# A minibinder for a DUF4262 domain-containing protein

We start with a helical minibinder of 75 residues, which lays its first two helices against a DUF4262 domain-containing protein from Pseudonocardiaceae. Every structure and binding effect we discuss is computed rather than measured.

Here is the target: MADGYPDLRIDRYVTVVQGDQHHQARLRGWLDGHDGTRPIYRLELLTSQGTYGGPYTATGPDMFEALVRLRRQLEPEGLRIAIQGSRRDAYPSGMARDMGGGERVYVLRPGRTARRDDLVDTFAEAPPDQLATVDEQRTFWEAWLKEADKA

And here is the starting design: DKERARRIFRELFEEFRRRVRAAGFDDEEEIDDFFIVMMDEYIRPNPEEVDNNEELRREIYREVFEGYVREQRGR

Computed backbone of the complex, before any changes:
Amino acid sequence: MADGYPDLRIDRYVTVVQGDQHHQARLRGWLDGHDGTRPIYRLELLTSQGTYGGPYTATGPDMFEALVRLRRQLEPEGLRIAIQGSRRDAYPSGMARDMGGGERVYVLRPGRTARRDDLVDTFAEAPPDQLATVDEQRTFWEAWLKEADKA
Amino acid sequence: DKERARRIFRELFEEFRRRVRAAGFDDEEEIDDFFIVMMDEYIRPNPEEVDNNEELRREIYREVFEGYVREQRGR
């Protein structure tokens, strides 16, 4: 284990947005063990931005939940990560969480069922103007689900 | 019940991966995405019935696996 890091599943530069400013940061992600049969996924954002000056980190039973928890720490600092998993209109299915580890999300279109072409890498770059808060993202998803149930 | 269903779907996912690799297909991202999407298509209409019906889950798995092989052989 070099420098205390295990084998990384995610190791990439991402754009962190603060107001009109964009900065590059390093996002690392790995499987950090298990609680019984349930995996513990960890994300770490290495950025010079924010009040605390150190890396932000969070865990979850999948990478999407880890990302949600990471974003909840960043939002009070006015920091957002410009990736697909942070889009207002992106959300994973239960299968994407349970089988895909939360590393895949659907880009959702109102009134349309999710399709294979809508499935994207949670950690791939996304346009800053498509980002939203965790709560806004959940609200969009819940509205989409309600519309899909009508079909 | 949700924990049992999750365990069963993980077993099916791992079997799907093994069989597809044995058939000579090795694009892991494409394989995983295909399984995820096809299972979502079959499960979303009636998730409770799928969770509680082992025979239906096996039928869905068979259709997904045969569909993947058919799609790859048609390329």

From the binder's first helix, F9, R10 and F13 cover target M95 and M99, while R6 pairs with target D98. From the second, I36 and M39 also meet M95, V37 rests against target Y106 and R116, and D40 hydrogen-bonds to target S93 and Y106. Binder E29 and D33 form salt bridges with target R104, as does binder E71 with R116. Each variant is built on the best design so far, which we call the parent, and compared with it.

1. We begin with D51->E, in the binder's third helix, where the aspartate has no lasting contact with the target. We would expect this variant to bind about as tightly as the parent. The glutamate finds no steady partner either, and although binder R6 now lies near the like-charged target R38, there is no apparent net cost. We keep D51.

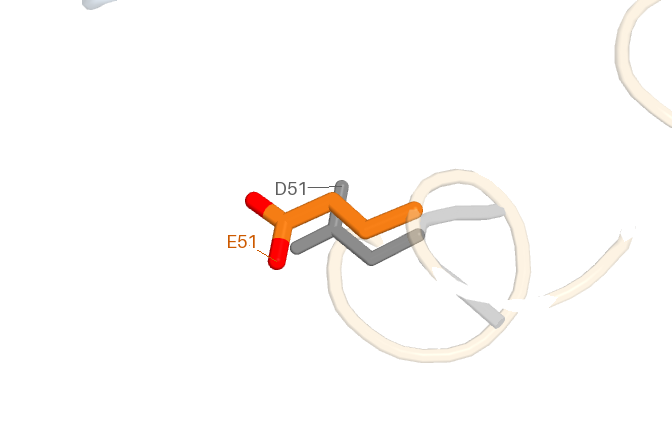
The D51->E change, old side chain in gray and new in orange, with no target residue (blue in these close-ups) near enough to draw. The close-ups each come from a single predicted structure, whose polar contacts are dashed; the text follows the consensus of the predictions, so the two can differ.

2. Next is F9->Y, in the first helix, where the phenylalanine lies against target M95. The prediction marks this change as affinity-enhancing. The tyrosine keeps M95 and also reaches target M99, so it may cover the methionine pair more fully, and aromatic rings make good partners for these polarizable side chains. We carry Y9 forward.

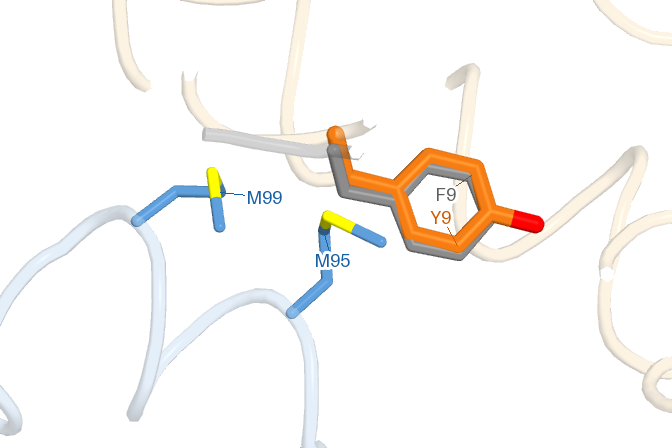
The F9->Y change beside target M95 and M99.

3. With M39->E we move to the second helix, where the methionine also touches target M95. The variant's predicted grip loosens greatly. It cannot be placed on the target with confidence, so we have no new contacts to read, but a carboxylate would probably pay heavily for shedding water against M95. M39 stays.

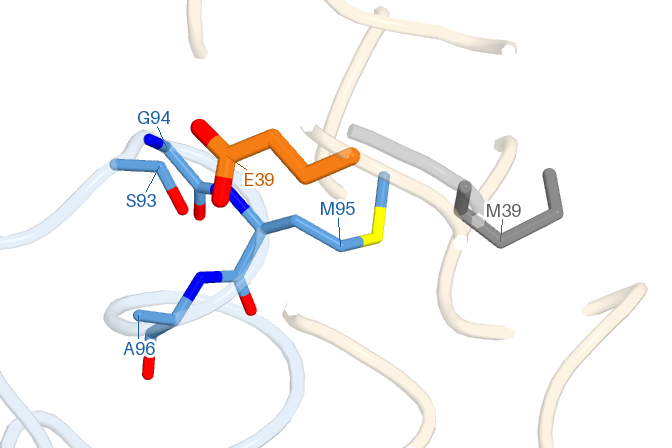
The M39->E variant laid onto the parent's pose, with target S93, G94, M95 and A96.

4. Now take R44->L, at the end of the second helix, where the arginine only grazes target A114. With this change in place, the binder is predicted to bind more tightly. The leucine settles against target W144, while binder R6 loses its packing against target D98. The likely gain comes from trading a little-used charge for a nonpolar side chain that suits the tryptophan ring. The parent now carries F9->Y/R44->L.

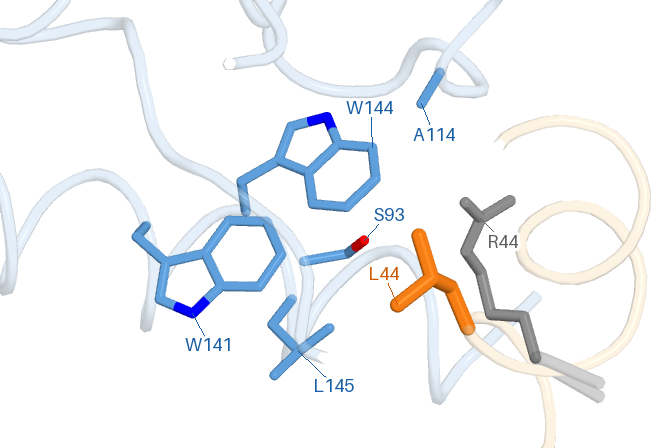
The R44->L change among target S93, A114, W141, W144 and L145.

5. In the middle of the second helix, I36 nestles against target M95, A96 and M99. If we introduce I36->L, we see much looser predicted binding. The leucine touches the same residues, so the contacts alone do not explain the loss. Perhaps the site fits isoleucine's branch near the backbone better than leucine's branch farther out. We keep I36.

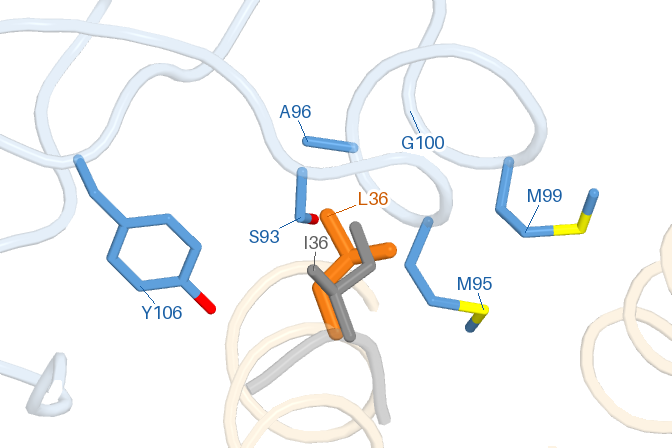
The I36->L change with target M95, A96, M99 and their neighbors.

6. E71->I replaces the fourth-helix glutamate that forms a salt bridge with target R116. We would expect this variant to bind more weakly than the parent. The isoleucine only brushes R116, which suggests that we have given up a charge pair and received little packing in return. E71 stays.

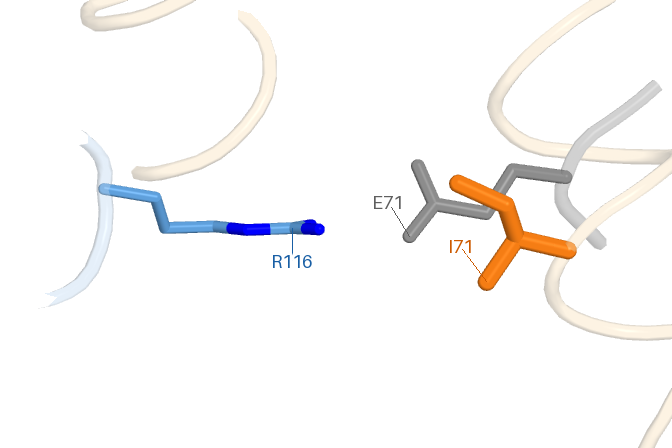
The E71->I change next to target R116.

7. Back on the second helix, D40->Y replaces the aspartate that hydrogen-bonds to target S93 and Y106 and leans on Y106. This change is predicted to be strongly affinity-reducing. No reliable bound arrangement emerges. A short carboxylate can accept hydrogen bonds from two directions, and a tyrosine probably cannot reproduce that geometry in the same space. We keep D40.

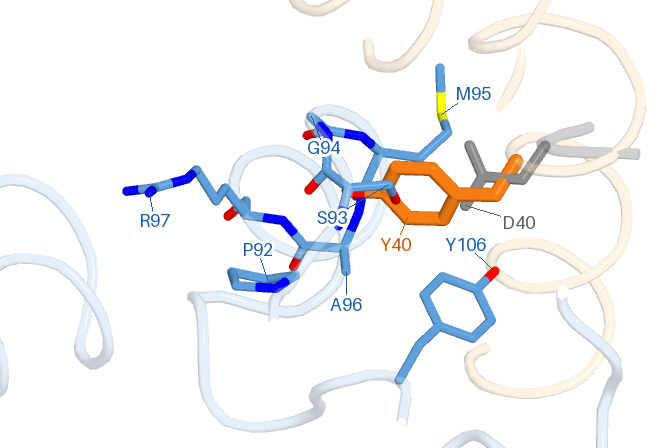
The D40->Y variant laid onto the parent's pose, near target S93, M95 and Y106.

8. Y9->L takes us back to the first helix and the tyrosine resting on target M95. The modelled grip loosens sharply. Leucine still touches M95, and contacts even appear elsewhere: binder L44 meets target S93, while binder P45 touches target D149 and binder N46 hydrogen-bonds to it. These do not make up the difference, so we infer that a broad ring serves M95 better than a small aliphatic group. Y9 stays.

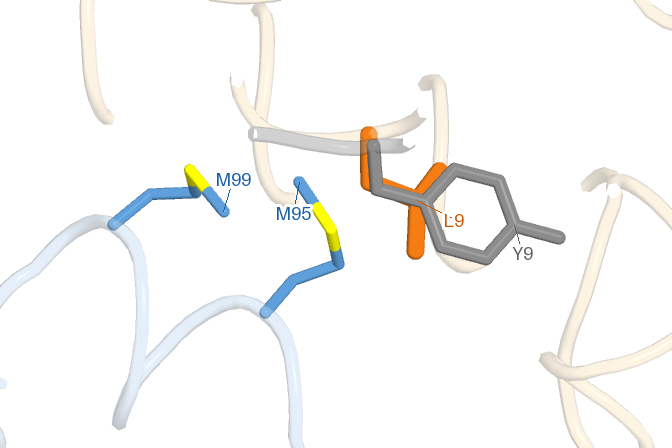
The Y9->L change beside target M95 and M99.

9. V37->I enlarges a second-helix valine that sits against target Y106, R115, R116 and L119. Once this change is made, the binder is predicted to bind far more loosely. Of those partners, the isoleucine retains only R116. A larger residue making fewer contacts suggests a snug site, where an extra carbon pushes the surfaces out of register. We keep V37.

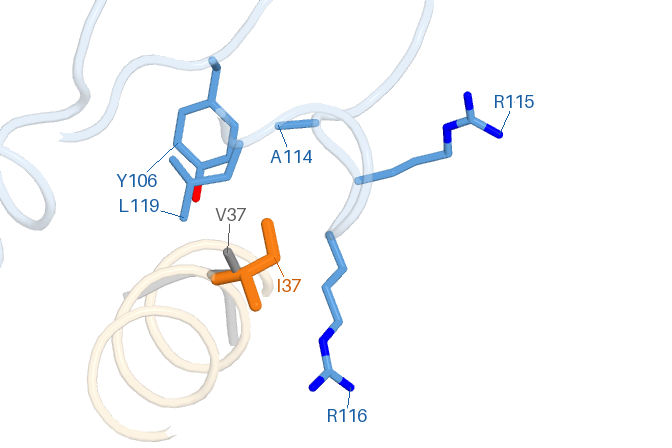
The V37->I change among target Y106, A114, R115, R116 and L119.

10. We return to binder E71 and its salt bridge with target R116. If we introduce E71->F, predicted binding holds about steady. The phenylalanine lies against R116, and a ring's affinity for a guanidinium group may repay the lost charge pair as isoleucine could not. With no clear gain, the parent retains E71.

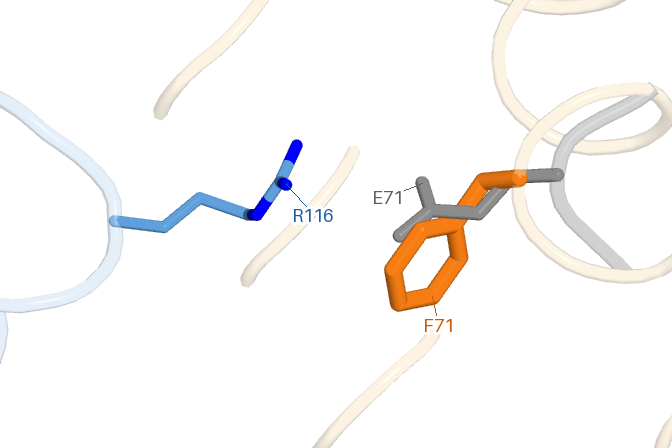
The E71->F change next to target R116.

11. P45->I alters the loop after the second helix, where the proline lightly touches target A148 and D149. We would expect this variant to bind far more weakly than the parent. The isoleucine has no lasting target contact, and neighboring binder L44 loses its hold on target W144. Proline restricts the backbone, so it may shape the turn that presents L44. P45 stays.

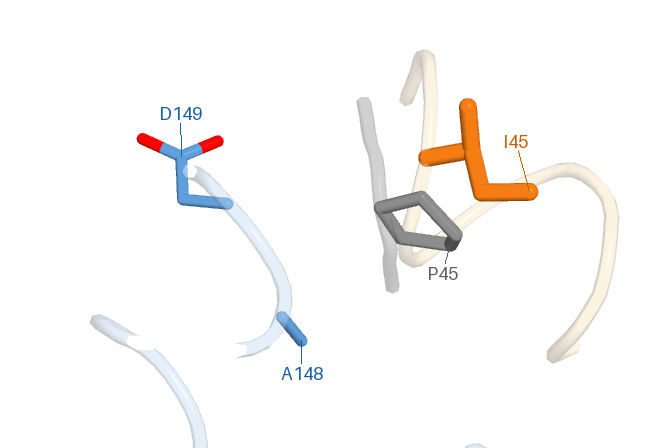
The P45->I change near target A148 and D149.

12. With D40->W we again replace the binder aspartate that hydrogen-bonds to target S93 and Y106. The computed verdict is strongly affinity-reducing. As with tyrosine, the variant has no trustworthy placement on the target. Both changes remove the carboxylate and add considerable bulk, so lost hydrogen bonds and crowding are plausible causes that we cannot separate. We keep D40.

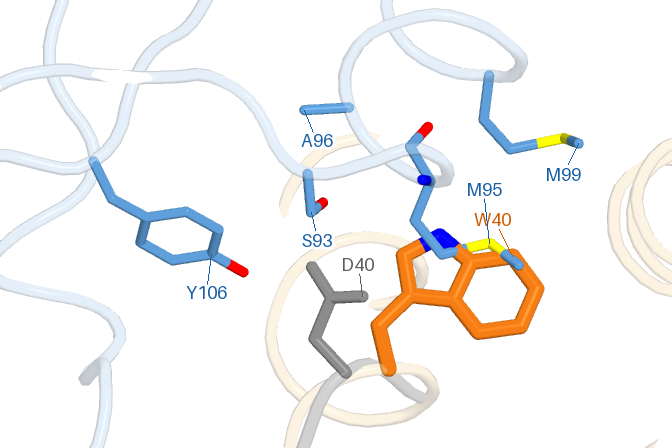
The D40->W variant laid onto the parent's pose, with target S93, M95, A96, M99 and Y106.

13. D33->E lengthens a second-helix aspartate that pairs with target R104 and touches target L119. The variant's predicted grip tightens. The glutamate keeps L119 but gives up the salt bridge; meanwhile binder L44 gains target S93, and binder V37 loses target Y106. This exchange offers no clear explanation, although glutamate generally suits a helix better than aspartate does. The parent becomes F9->Y/D33->E/R44->L.

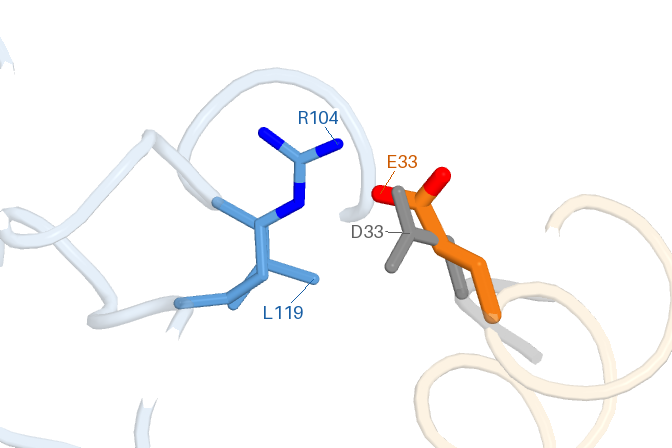
The D33->E change with target R104 and L119.

14. On this parent we repeat I36->L, with the isoleucine still seated against target M95, A96 and M99. With leucine in place, the binder is again predicted to bind far more loosely. This time even its position on the target is uncertain. The same result in two backgrounds strengthens the inference that side-chain shape matters here. I36 stays.

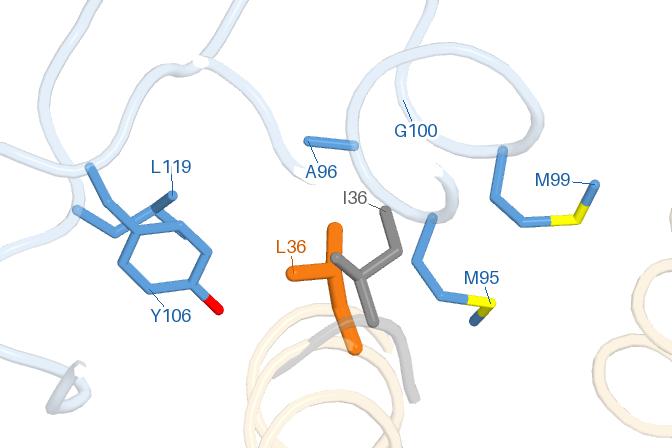
The I36->L change among target M95, A96, M99, G100, Y106 and L119.

15. In the first helix, R6 forms a salt bridge with target D98. If we introduce R6->Y, we see much looser computed binding. The tyrosine spreads over target G94, M95, D98 and M99, while binder R10 trades its hydrogen bond to the D98 backbone for a salt bridge with that residue. The original arrangement of the two arginines seems to be worth more than the added packing. We keep R6.

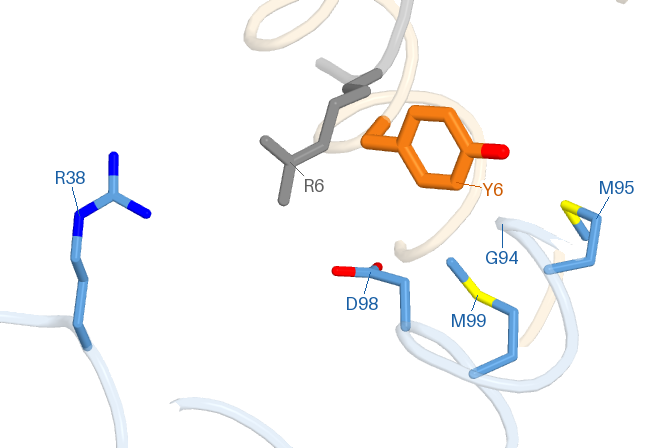
The R6->Y change with target R38, G94, M95, D98 and M99.

16. We revisit D51->E in the third helix, where the aspartate still has no steady partner on the target. Here we would expect the variant to bind far more weakly than the parent. The glutamate has no partner either, and binder R6 gains packing against target D98, so the contacts do not account for the loss. The same change was neutral earlier, which may reflect the different parent or variability in the prediction. D51 stays.

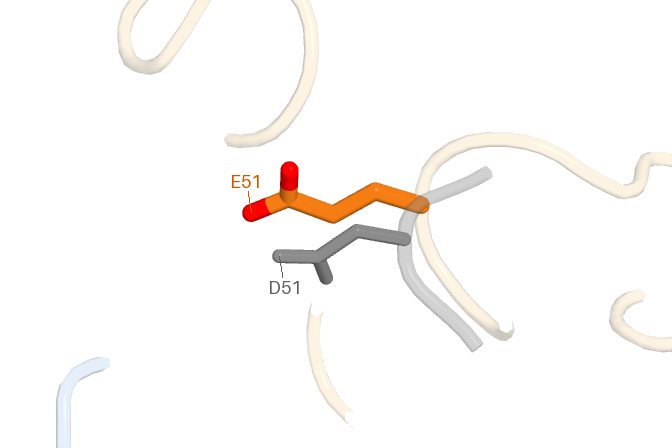
The D51->E change, with no target residue close enough to show.

17. Y9->K puts a lysine where the first-helix tyrosine meets target M95. The prediction marks this change as strongly affinity-reducing. We get no dependable picture of the complex, but a flexible, charged chain is probably a poor cover for methionine. Together with the leucine variant, this points to a preference for an aromatic ring. We keep Y9.

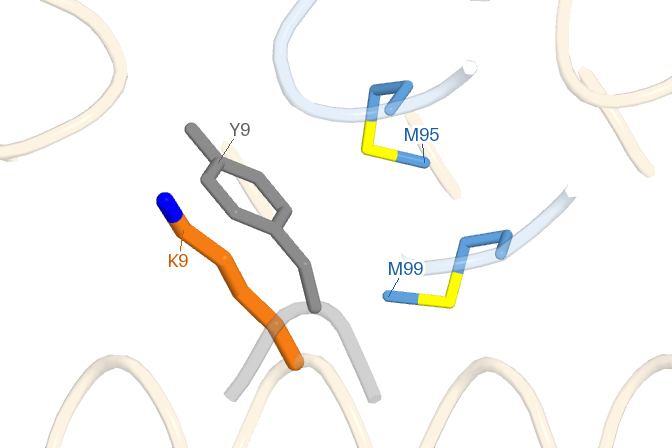
The Y9->K variant laid onto the parent's pose, beside target M95 and M99.

18. P45->N replaces the loop proline, which in this parent makes no lasting contact with the target. The modelled grip loosens greatly. The asparagine merely skims target T113, which tells us little. Since both a polar and a nonpolar replacement fare badly, proline's contribution probably lies in the shape of the backbone. P45 stays.

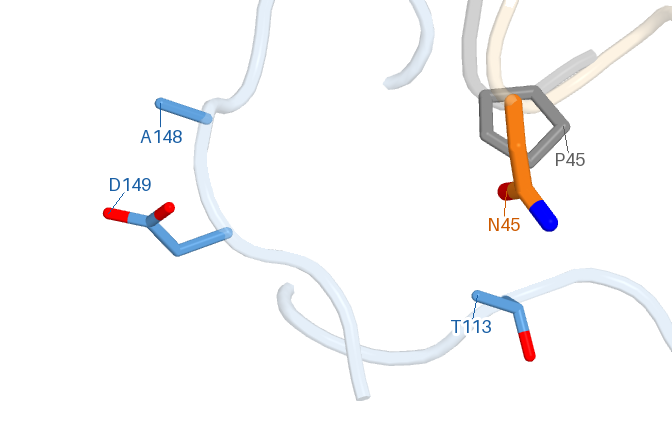
The P45->N change near target T113, A148 and D149.

19. R57->L changes a fourth-helix arginine that has no steady contact with the target. Once leucine is there, the binder is predicted to bind far more loosely. The leucine does not engage the target either, so the interface gives us no explanation; an effect on the binder's own fold is one possibility. We keep R57.

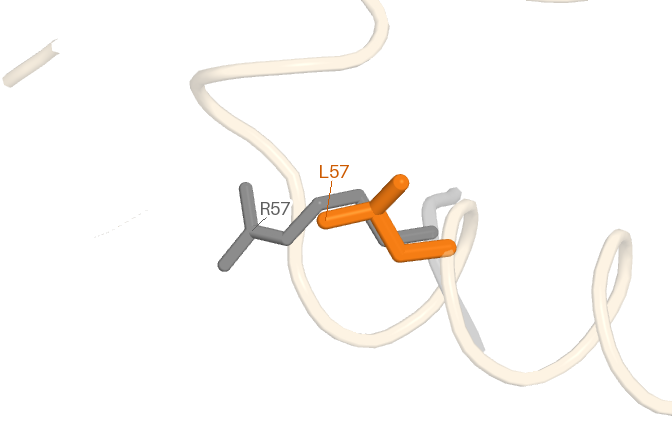
The R57->L change, with no target residue near enough to draw.

The best design is therefore F9->Y/D33->E/R44->L. It is predicted to bind far better than the starting design, and its interface is modelled with confidence.

Here is its sequence: DKERARRIYRELFEEFRRRVRAAGFDDEEEIDEFFIVMMDEYILPNPEEVDNNEELRREIYREVFEGYVREQRGR

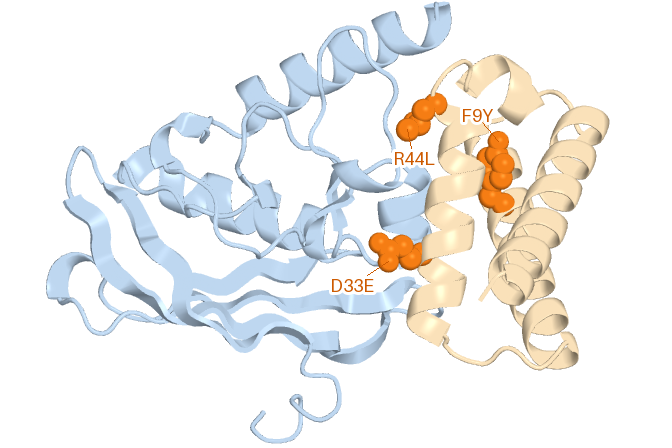
The whole final complex, with the target in pale blue, the binder in pale orange and the side chains of F9->Y/D33->E/R44->L as orange spheres.

So what does this target want from a binder? The predictions favor a closely fitted, largely nonpolar cover for target M95 and M99. Binder Y9, F35, I36, M39 and I43 surround the first methionine, and R10, F13 and I36 meet the second. Position 9 does best with an aromatic ring, tyrosine ahead of phenylalanine, and position 39 with methionine rather than an acid. Shape appears to count as much as hydrophobicity, since isoleucine is strongly preferred to leucine at 36, and valine to isoleucine at nearby 37.

Around that center, the predictions favor a small aspartate at binder position 40 for target S93 and Y106, arginines at 6 and 10 for target D98, and a leucine at 44 for target W144. Glutamate is preferred to aspartate at 33, beside target L119, and either glutamate or phenylalanine at 71 suits target R116. They argue against bulky rings at 40, charges at 9 or 39, and trading the salt bridge of R6 for more packing. They also caution us against treating binder P45, D51 and R57 as free to vary, because a residue with little or no target contact can still matter greatly to predicted binding.